# Reshaping a minibinder against a Streptomyces restriction endonuclease

The starting design is a 75-residue minibinder that presents strands, loops and its second helix to a largely helical face of a Streptomyces restriction endonuclease.

Target: MDGYADRRYAATRGAAAAAGGAVWGHRRQQQLTGDRVRQQALRYGLPQLDALHHRDFEYAIRDLMLRDGCTDARQIGGAGDNGADVLATDPLGRTWVIQAKHRNDGDRGPTIGTPDLQLVNGTARHTVLVVTNGRFTTHCPPLAQQLHMHLADRRTLSTWASGGRPLWELLPKIPPPRKGR

Starting binder: MRSPFFLVFRTPDGGRTALTVSVGSDRSTAAEARAAARREAEAYARKNGLELERVINLSEDLSDEDEDLIEEVTR

Here is the predicted structure of the unmutated complex.
Amino acid sequence: MDGYADRRYAATRGAAAAAGGAVWGHRRQQQLTGDRVRQQALRYGLPQLDALHHRDFEYAIRDLMLRDGCTDARQIGGAGDNGADVLATDPLGRTWVIQAKHRNDGDRGPTIGTPDLQLVNGTARHTVLVVTNGRFTTHCPPLAQQLHMHLADRRTLSTWASGGRPLWELLPKIPPPRKGR
Amino acid sequence: MRSPFFLVFRTPDGGRTALTVSVGSDRSTAAEARAAARREAEAYARKNGLELERVINLSEDLSDEDEDLIEEVTR
């Protein structure tokens, strides 16, 4: 057997973590503790993410949404009207439509350009995200702002995947799409 | 069904270490994914001189025992 698991997966160090014991007693506290526990456990490093096949990268994104409390998170593989790879509803009731742009070469691979953003920008009622382990061109952020779209580049993905904070705490605030009246 | 698993091991010095892996395929049942995760965990344990203690599917509701173990290992 090789060192595949060691090199490709972030290991959680044993025995040395935080002080034990969560405060229990209320249903609301038990629910939050469960979500916090998943947040402590489910982490990915960039070398691990870079090495995934494209479909497995989509599942890793689904797993991170699940960790953040999106209990309905699911991989759908680009099926559907808006080109999403992952769909999820966050605890605040927002529906995330996520396109994953995977690069096996990480930040040395082809950049993600504005045509790629336009393929996923289909719905006004959803929170739209394009996430990559690579790099966006400098033209992507202005277009994303125009389209009310979030971008998560390699640095943001690294912080998100290493654990401890939900995605929406790491993104710049972009106004949500306007709802119809 | 592809799922993230938290694998917990005992070290020879009496401590614990853990590893998260994503295992299964689109067509796997939960039971098949768990079996695959266990095989990967056993191989990792043999290679690294560890003893497999627990295989935890993070996509499912966690028992109190599993939550306590995760918190202990990740403190």

Near the binder's N-terminus, Arg2 forms a salt bridge with target Asp56, and Pro4 rests on target Leu42 and Asp63. From the strands, Phe6 and Thr20 meet target Ala41. The loop carrying Leu58, Glu60 and Leu62 runs past target Arg38, while the second helix lies against target Arg36, Val37 and Gln40.

Every structure and outcome here is computed, and none comes from a binding measurement. Each round changes the template, meaning the best binder so far.

## Round 1: Ala43Phe, Lys47Arg, Arg75Lys

The binder gets phenylalanine in place of Ala43, arginine in place of Lys47 and lysine in place of Arg75. Predicted affinity is much lower, with no reliable binding pose. None of these first-helix or C-terminal residues had a steady hold on the target, so contacts do not explain the drop.

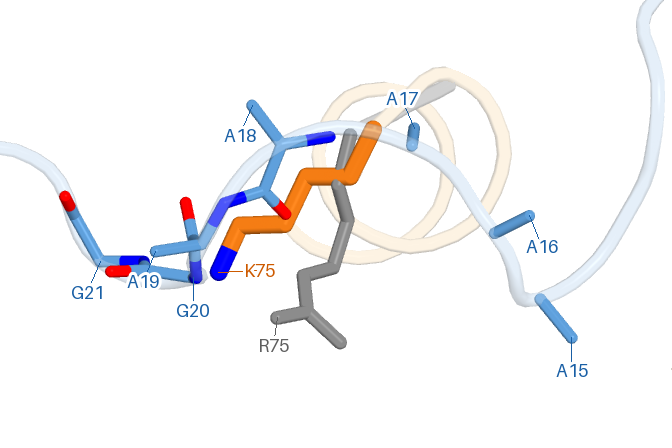
Lysine replacing Arg75, overlaid on the template's pose near target Ala15 to Gly21, with the old side chain gray, the new one orange and target residues blue. Here and below, any dashes link polar atoms that lie close in one sampled model; the description keeps to bonds found in a majority of the models.

## Round 2: Asn48Tyr, Leu62Tyr, Glu72Tyr

With tyrosine in place of Asn48, Leu62 and Glu72, predicted affinity is far lower. Only Leu62 had a steady contact, against target Arg38. A bulky ring may fit that loop poorly, but the pose is too uncertain to tell.

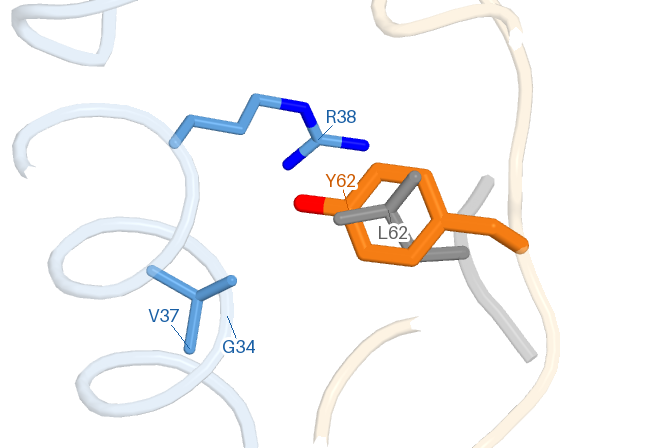
Tyrosine replacing Leu62, overlaid on the template's pose beside target Gly34, Val37 and Arg38.

## Round 3: Phe6Met, Thr17Tyr, Val73His

Methionine in place of Phe6, tyrosine in place of Thr17 and histidine in place of Val73 give much lower predicted affinity. No dependable pose emerges. Of the three, only Phe6 lay steadily on the target, at Ala41, and a flexible methionine may cover that spot less well than a ring.

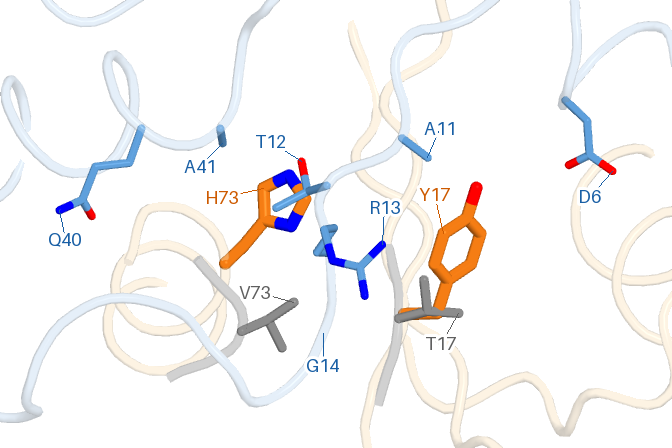
Tyrosine and histidine replacing Thr17 and Val73, overlaid on the template's pose near target Thr12, Arg13, Gln40 and Ala41.

## Round 4: Thr17Leu, Glu67Asp, Glu71Gln

This round puts leucine in place of Thr17, aspartate in place of Glu67 and glutamine in place of Glu71. Predicted affinity is again far lower, and the placement is uncertain. Both glutamates leaned on target Val37 from the second helix, and Glu71 paired with target Arg36. Aspartate has less reach and glutamine has no charge, but neither effect is isolated.

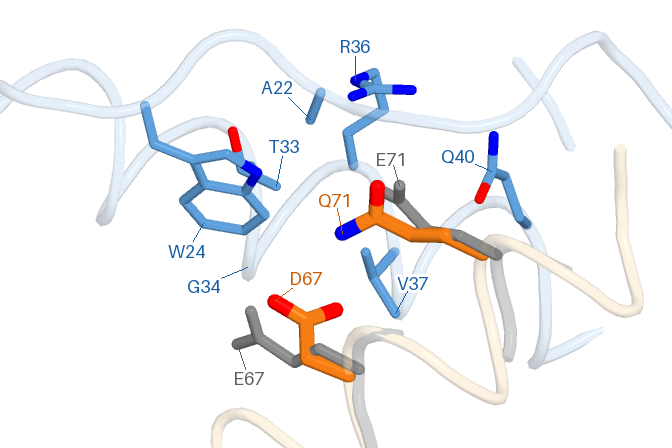
Aspartate and glutamine replacing Glu67 and Glu71, overlaid on the template's pose near target Thr33, Arg36 and Val37.

## Round 5: Arg2Lys, Ala18Leu, Glu71Asp

Lysine in place of Arg2, leucine in place of Ala18 and aspartate in place of Glu71 leave predicted affinity much lower. The binder finds no convincing pose. Arg2 and Glu71 formed salt bridges with target Asp56 and Arg36, respectively, and their replacements keep the charges but alter the geometry. Ala18 had no steady contact.

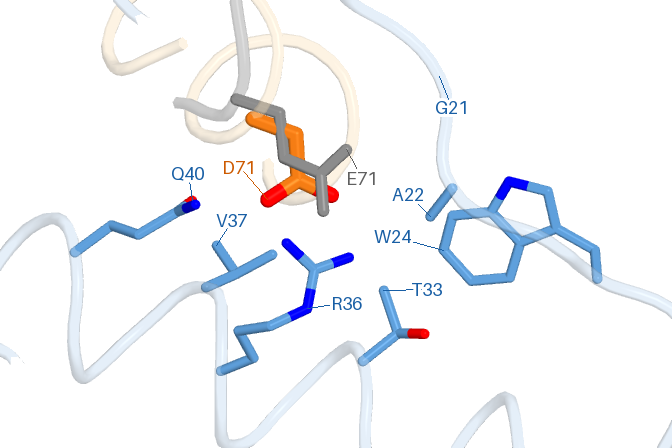
Aspartate replacing Glu71, overlaid on the template's pose near target Arg36, Val37 and Gln40.

## Round 6: Phe6Tyr, Thr20Val, Thr74Leu

With tyrosine in place of Phe6, valine in place of Thr20 and leucine in place of Thr74, predicted affinity is higher. The binder shifts on the target. Tyr6 still covers target Ala41, and Leu74 still meets target Gln40.

Position 20 changes partners. Threonine hydrogen-bonded to the backbone of target Ala41, whereas valine sits against target Tyr44 and makes a backbone hydrogen bond with target Gln48. A nonpolar side chain plausibly suits that aromatic neighbor, though the credit belongs to the set. All three changes enter the template.

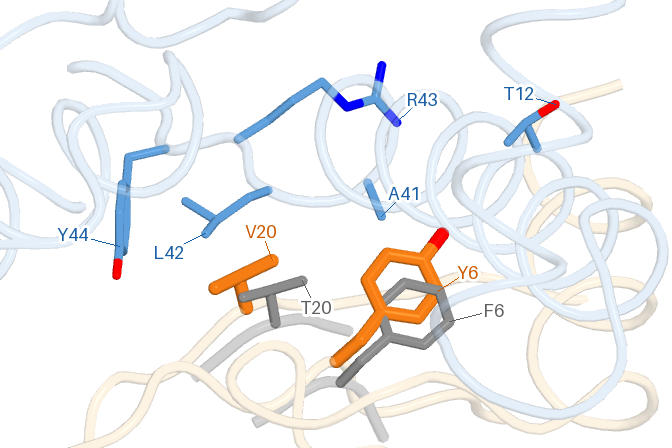
Tyrosine and valine replacing Phe6 and Thr20, near target Ala41, Leu42 and Tyr44.

## Round 7: Leu19Arg

Arginine in place of Leu19, on the second strand, gives higher predicted affinity. Leucine only grazed target Gln48, while arginine lies against it, probably helped by its length and polar tip. Elsewhere, binder Leu58 gains packing against target Arg38. Arg19 is carried forward.

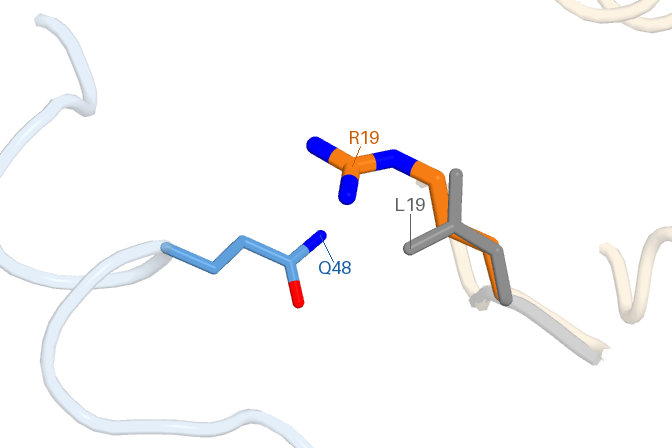
Arginine replacing Leu19 beside target Gln48.

## Round 8: Arg2Leu, Asp26Tyr, Glu67Val

The binder takes leucine in place of Arg2, tyrosine in place of Asp26 and valine in place of Glu67. Predicted affinity is lower. Leu2 still touches target Asp56 and Tyr59 but cannot form the salt bridge. Two faint contacts grow: Tyr26 engages target His53, Arg55 and Asp56, and Val67 meets target Gln30 and Thr33.

The pose also moves, sending Tyr6 from target Ala41 to Val37, and Val20 from target Tyr44 and Gln48 to Ala41. The new packing apparently fails to repay what is lost.

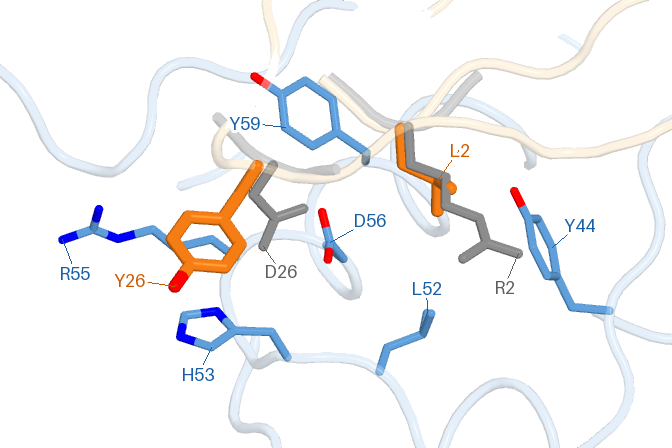
Leucine and tyrosine replacing Arg2 and Asp26 near target His53, Arg55, Asp56 and Tyr59, with the old binder overlaid on the new pose.

## Round 9: Arg2Ala, Ser22Asn, Glu60Met, Leu74Arg

Predicted affinity is far lower with alanine in place of Arg2, asparagine in place of Ser22, methionine in place of Glu60 and arginine in place of Leu74. The pose becomes unreliable. All four were contact residues, meeting target Asp56, Asp63, Arg38 and Gln40, respectively. Alanine cannot keep the salt bridge, and asparagine may not reproduce serine's hydrogen bond.

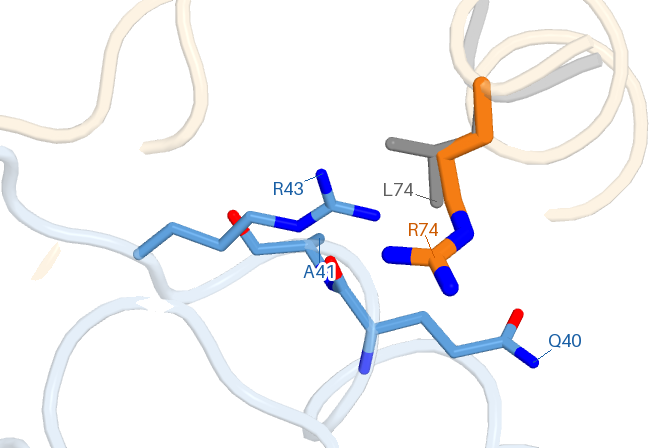
Arginine replacing Leu74, overlaid on the template's pose near target Gln40, Ala41 and Arg43.

## Round 10: Pro4Tyr

Tyrosine in place of Pro4 makes predicted affinity much lower, and the binder no longer docks convincingly. Proline sat against target Leu42 and Asp63 from the first strand. Its compact ring also restrains the backbone, so tyrosine may spoil both fit and local shape.

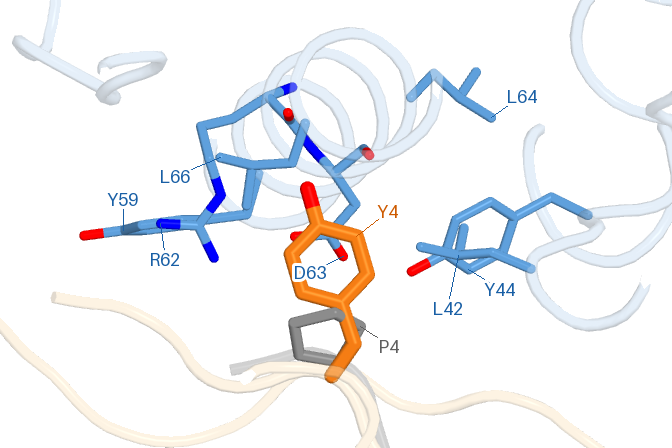
Tyrosine replacing Pro4, overlaid on the template's pose near target Leu42, Tyr59 and Asp63.

## Round 11: Arg19His, Asp26Ala, Ile70Leu

Next come histidine in place of Arg19, alanine in place of Asp26 and leucine in place of Ile70. Predicted affinity is far lower, without a trustworthy pose. Histidine may fall short of target Gln48, and leucine branches differently from the isoleucine that covered target Val37 and Ala41. Asp26 only brushed target Tyr59.

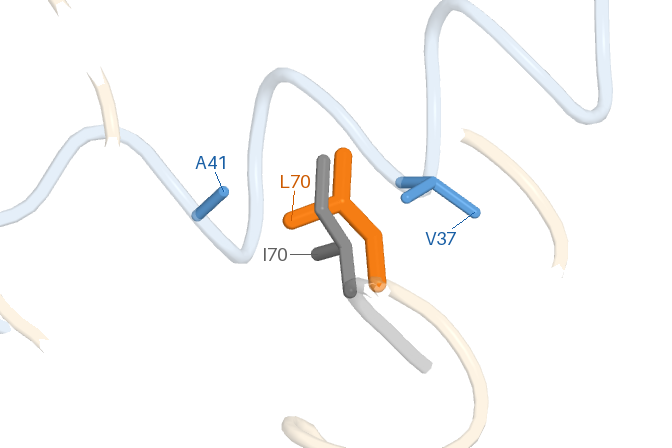
Leucine replacing Ile70 beside target Val37 and Ala41.

## Round 12: Leu62Ala

Alanine in place of Leu62 results in lower predicted affinity. In the template, this loop leucine rests on target Val37, whereas alanine merely skims target Arg38. The likely cost is lost hydrophobic cover over the valine.

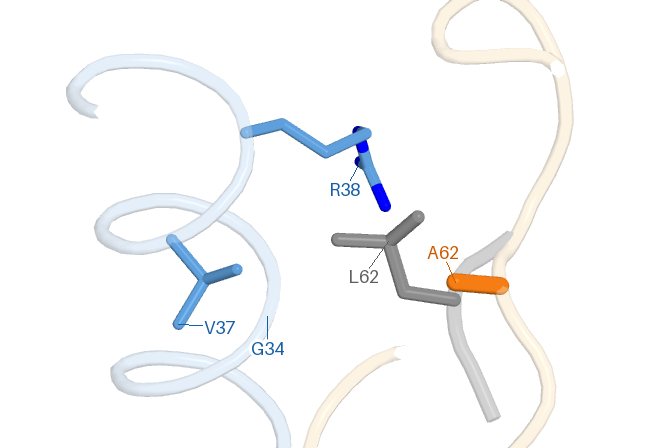
Alanine replacing Leu62 near target Gly34, Val37 and Arg38.

## Round 13: Arg2Gln, Pro4Leu, Leu62Phe

With glutamine in place of Arg2, leucine in place of Pro4 and phenylalanine in place of Leu62, predicted affinity is much lower. The binder slides. Gln2 leaves target Asp56, Tyr59 and Arg62 for Leu66, Leu4 trades target Leu42 for Leu66 and Arg67, and Phe62 spans target Gly34 and Val37.

Ser22 gains a hydrogen bond to target Arg62, but Val20 loses target Tyr44 and Gln48, and Leu58 stops packing against target Arg38. This suggests that the template's N-terminus helps position distant contacts.

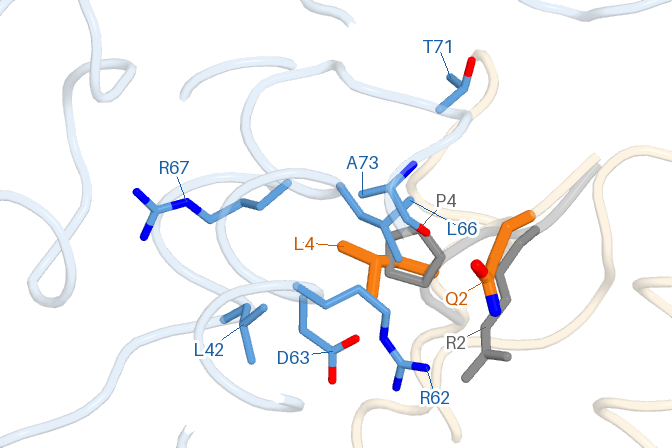
Glutamine and leucine replacing Arg2 and Pro4 near target Asp63, Leu66 and Arg67, with the old binder overlaid on the new pose.

## Round 14: Ala18Ser, Ala30Pro, Asp61Ile, Glu71Thr

This round brings serine in place of Ala18, proline in place of Ala30, isoleucine in place of Asp61 and threonine in place of Glu71. Predicted affinity is higher, though the contacts do not show why. Positions 18 and 30 have no steady partner before or after. Position 61 gives up a salt bridge with target Arg27 for a light touch on Arg38, and Thr71 has less contact with target Val37 than glutamate did. All four join the template.

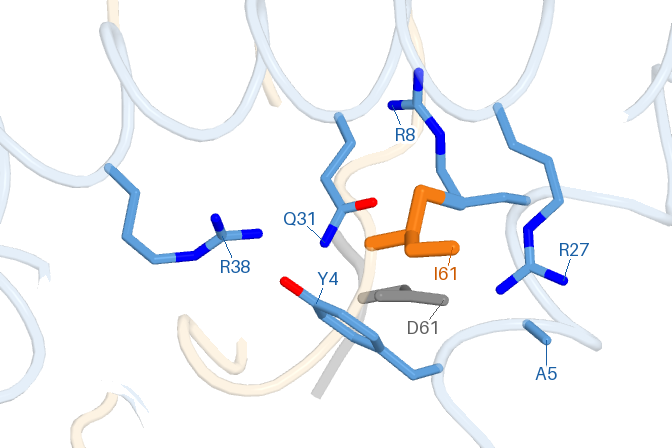
Isoleucine replacing Asp61 near target Arg27, Gln31 and Arg38.

## Round 15: Pro4Ala, Asp26Glu, Leu58Val, Glu67Asp

Alanine in place of Pro4, glutamate in place of Asp26, valine in place of Leu58 and aspartate in place of Glu67 give far lower predicted affinity. No clear pose remains. Pro4 and Leu58 both touched target Leu42, with Leu58 also covering Arg38 and Ala41, so smaller residues may leave gaps. Glutamate could also upset the hydrogen bond between Asp26 and target Tyr59.

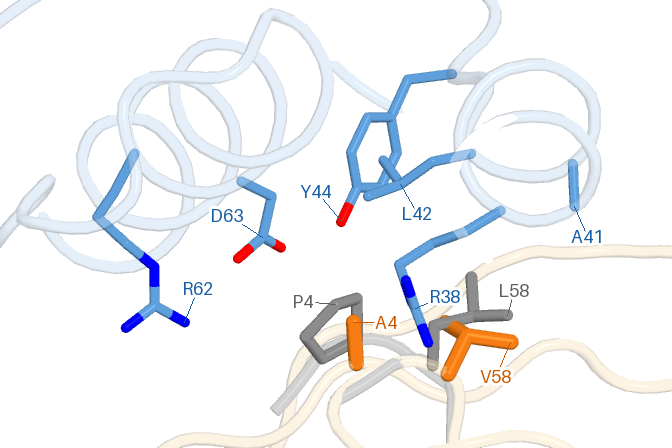
Alanine and valine replacing Pro4 and Leu58, overlaid on the template's pose near target Arg38, Ala41, Leu42 and Asp63.

## Round 16: Pro4Tyr, Asp26Thr, Ser59Ala, Leu74Asp

Here the binder has tyrosine in place of Pro4, threonine in place of Asp26, alanine in place of Ser59 and aspartate in place of Leu74. Predicted affinity is much lower, and the pose is unresolved. Tyr4 alone did this in round 10, so little can be concluded about disturbing the contacts of Asp26 and Leu74 with target Tyr59 and Gln40.

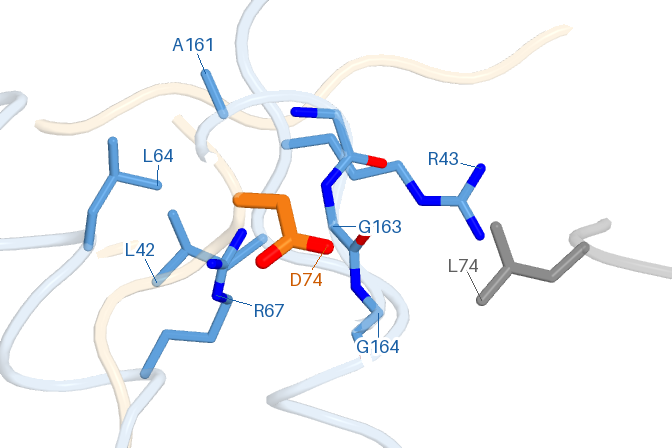
Aspartate replacing Leu74, overlaid on the template's pose near target Arg43, Leu64 and Arg67.

## Round 17: Arg2Met, Glu60Phe, Ile61Trp, Leu62Trp

Predicted affinity is far lower with methionine in place of Arg2, phenylalanine in place of Glu60, and tryptophan in place of both Ile61 and Leu62. The placement is again doubtful. Methionine cannot pair with the charge on target Asp56, and three consecutive aromatics may crowd the loop that meets target Val37 and Arg38.

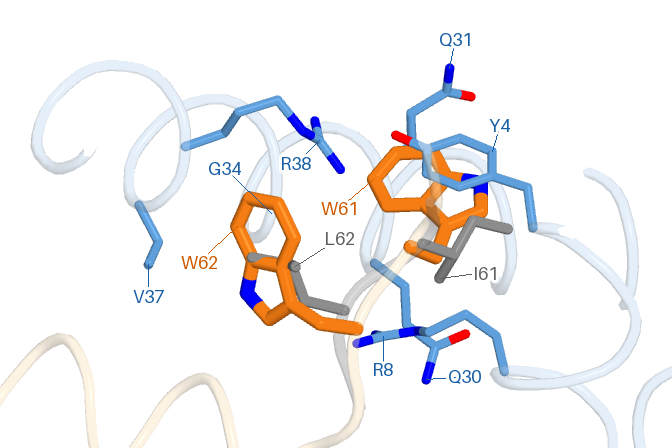
Tryptophans replacing Ile61 and Leu62, overlaid on the template's pose near target Gly34, Val37 and Arg38.

## Round 18: Val20Asn, Pro30Leu, Leu58Ala

Asparagine in place of Val20, leucine in place of Pro30 and alanine in place of Leu58 leave predicted affinity much lower. No credible pose is found. Polar asparagine may suit target Tyr44 less than valine does, and alanine lacks the bulk to cover target Arg38, Ala41 and Leu42. Pro30 had no steady contact.

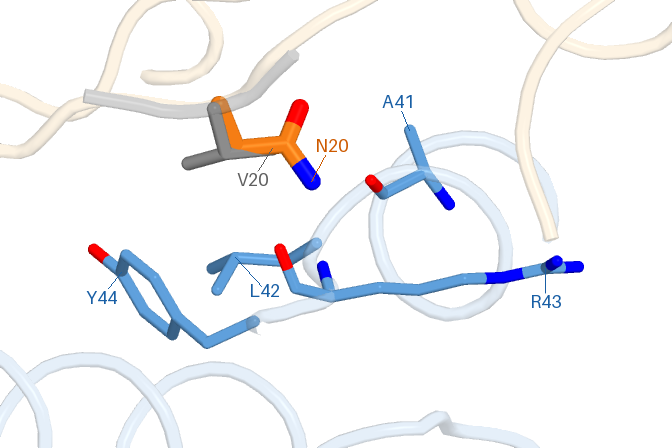
Asparagine replacing Val20, overlaid on the template's pose near target Ala41, Leu42 and Tyr44.

## What this target wants

The best design is the round 14 template, which includes the changes from rounds 6 and 7. Its predicted affinity is much higher than the starting design's, and its interface is modelled with confidence.

Final binder: MRSPFYLVFRTPDGGRTSRVVSVGSDRSTPAEARAAARREAEAYARKNGLELERVINLSEILSDEDEDLITEVLR

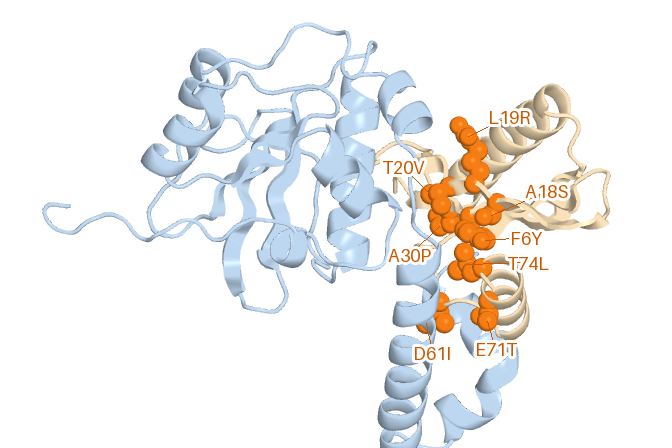
The final complex, with the target pale blue, the binder pale orange and side chains that differ from the start as orange spheres.

The predictions favor hydrophobic cover over target Val37, Ala41 and Leu42, supplied by binder Pro4, the ring of Tyr6, and the branched Leu58, Leu62 and Ile70. Alongside, Val20 meets target Tyr44 and Leu74 meets target Gln40.

Around this patch they favor polar partners: Arg2 for target Asp56, the long Arg19 for target Gln48, Ser22 for target Asp63 and Asp26 for target Tyr59. Binder positions 58 and 60 make backbone hydrogen bonds with target Arg38.

Single changes give the clearest guidance, favoring arginine over leucine at 19, proline over tyrosine at 4 and leucine over alanine at 62. Combined changes argue more tentatively against replacing Arg2, shrinking Leu58, putting aromatics at 62 or placing a charge at 74. Extra contacts are no guarantee of higher predicted affinity, particularly when they come with a shift that pulls Val20 off target Tyr44.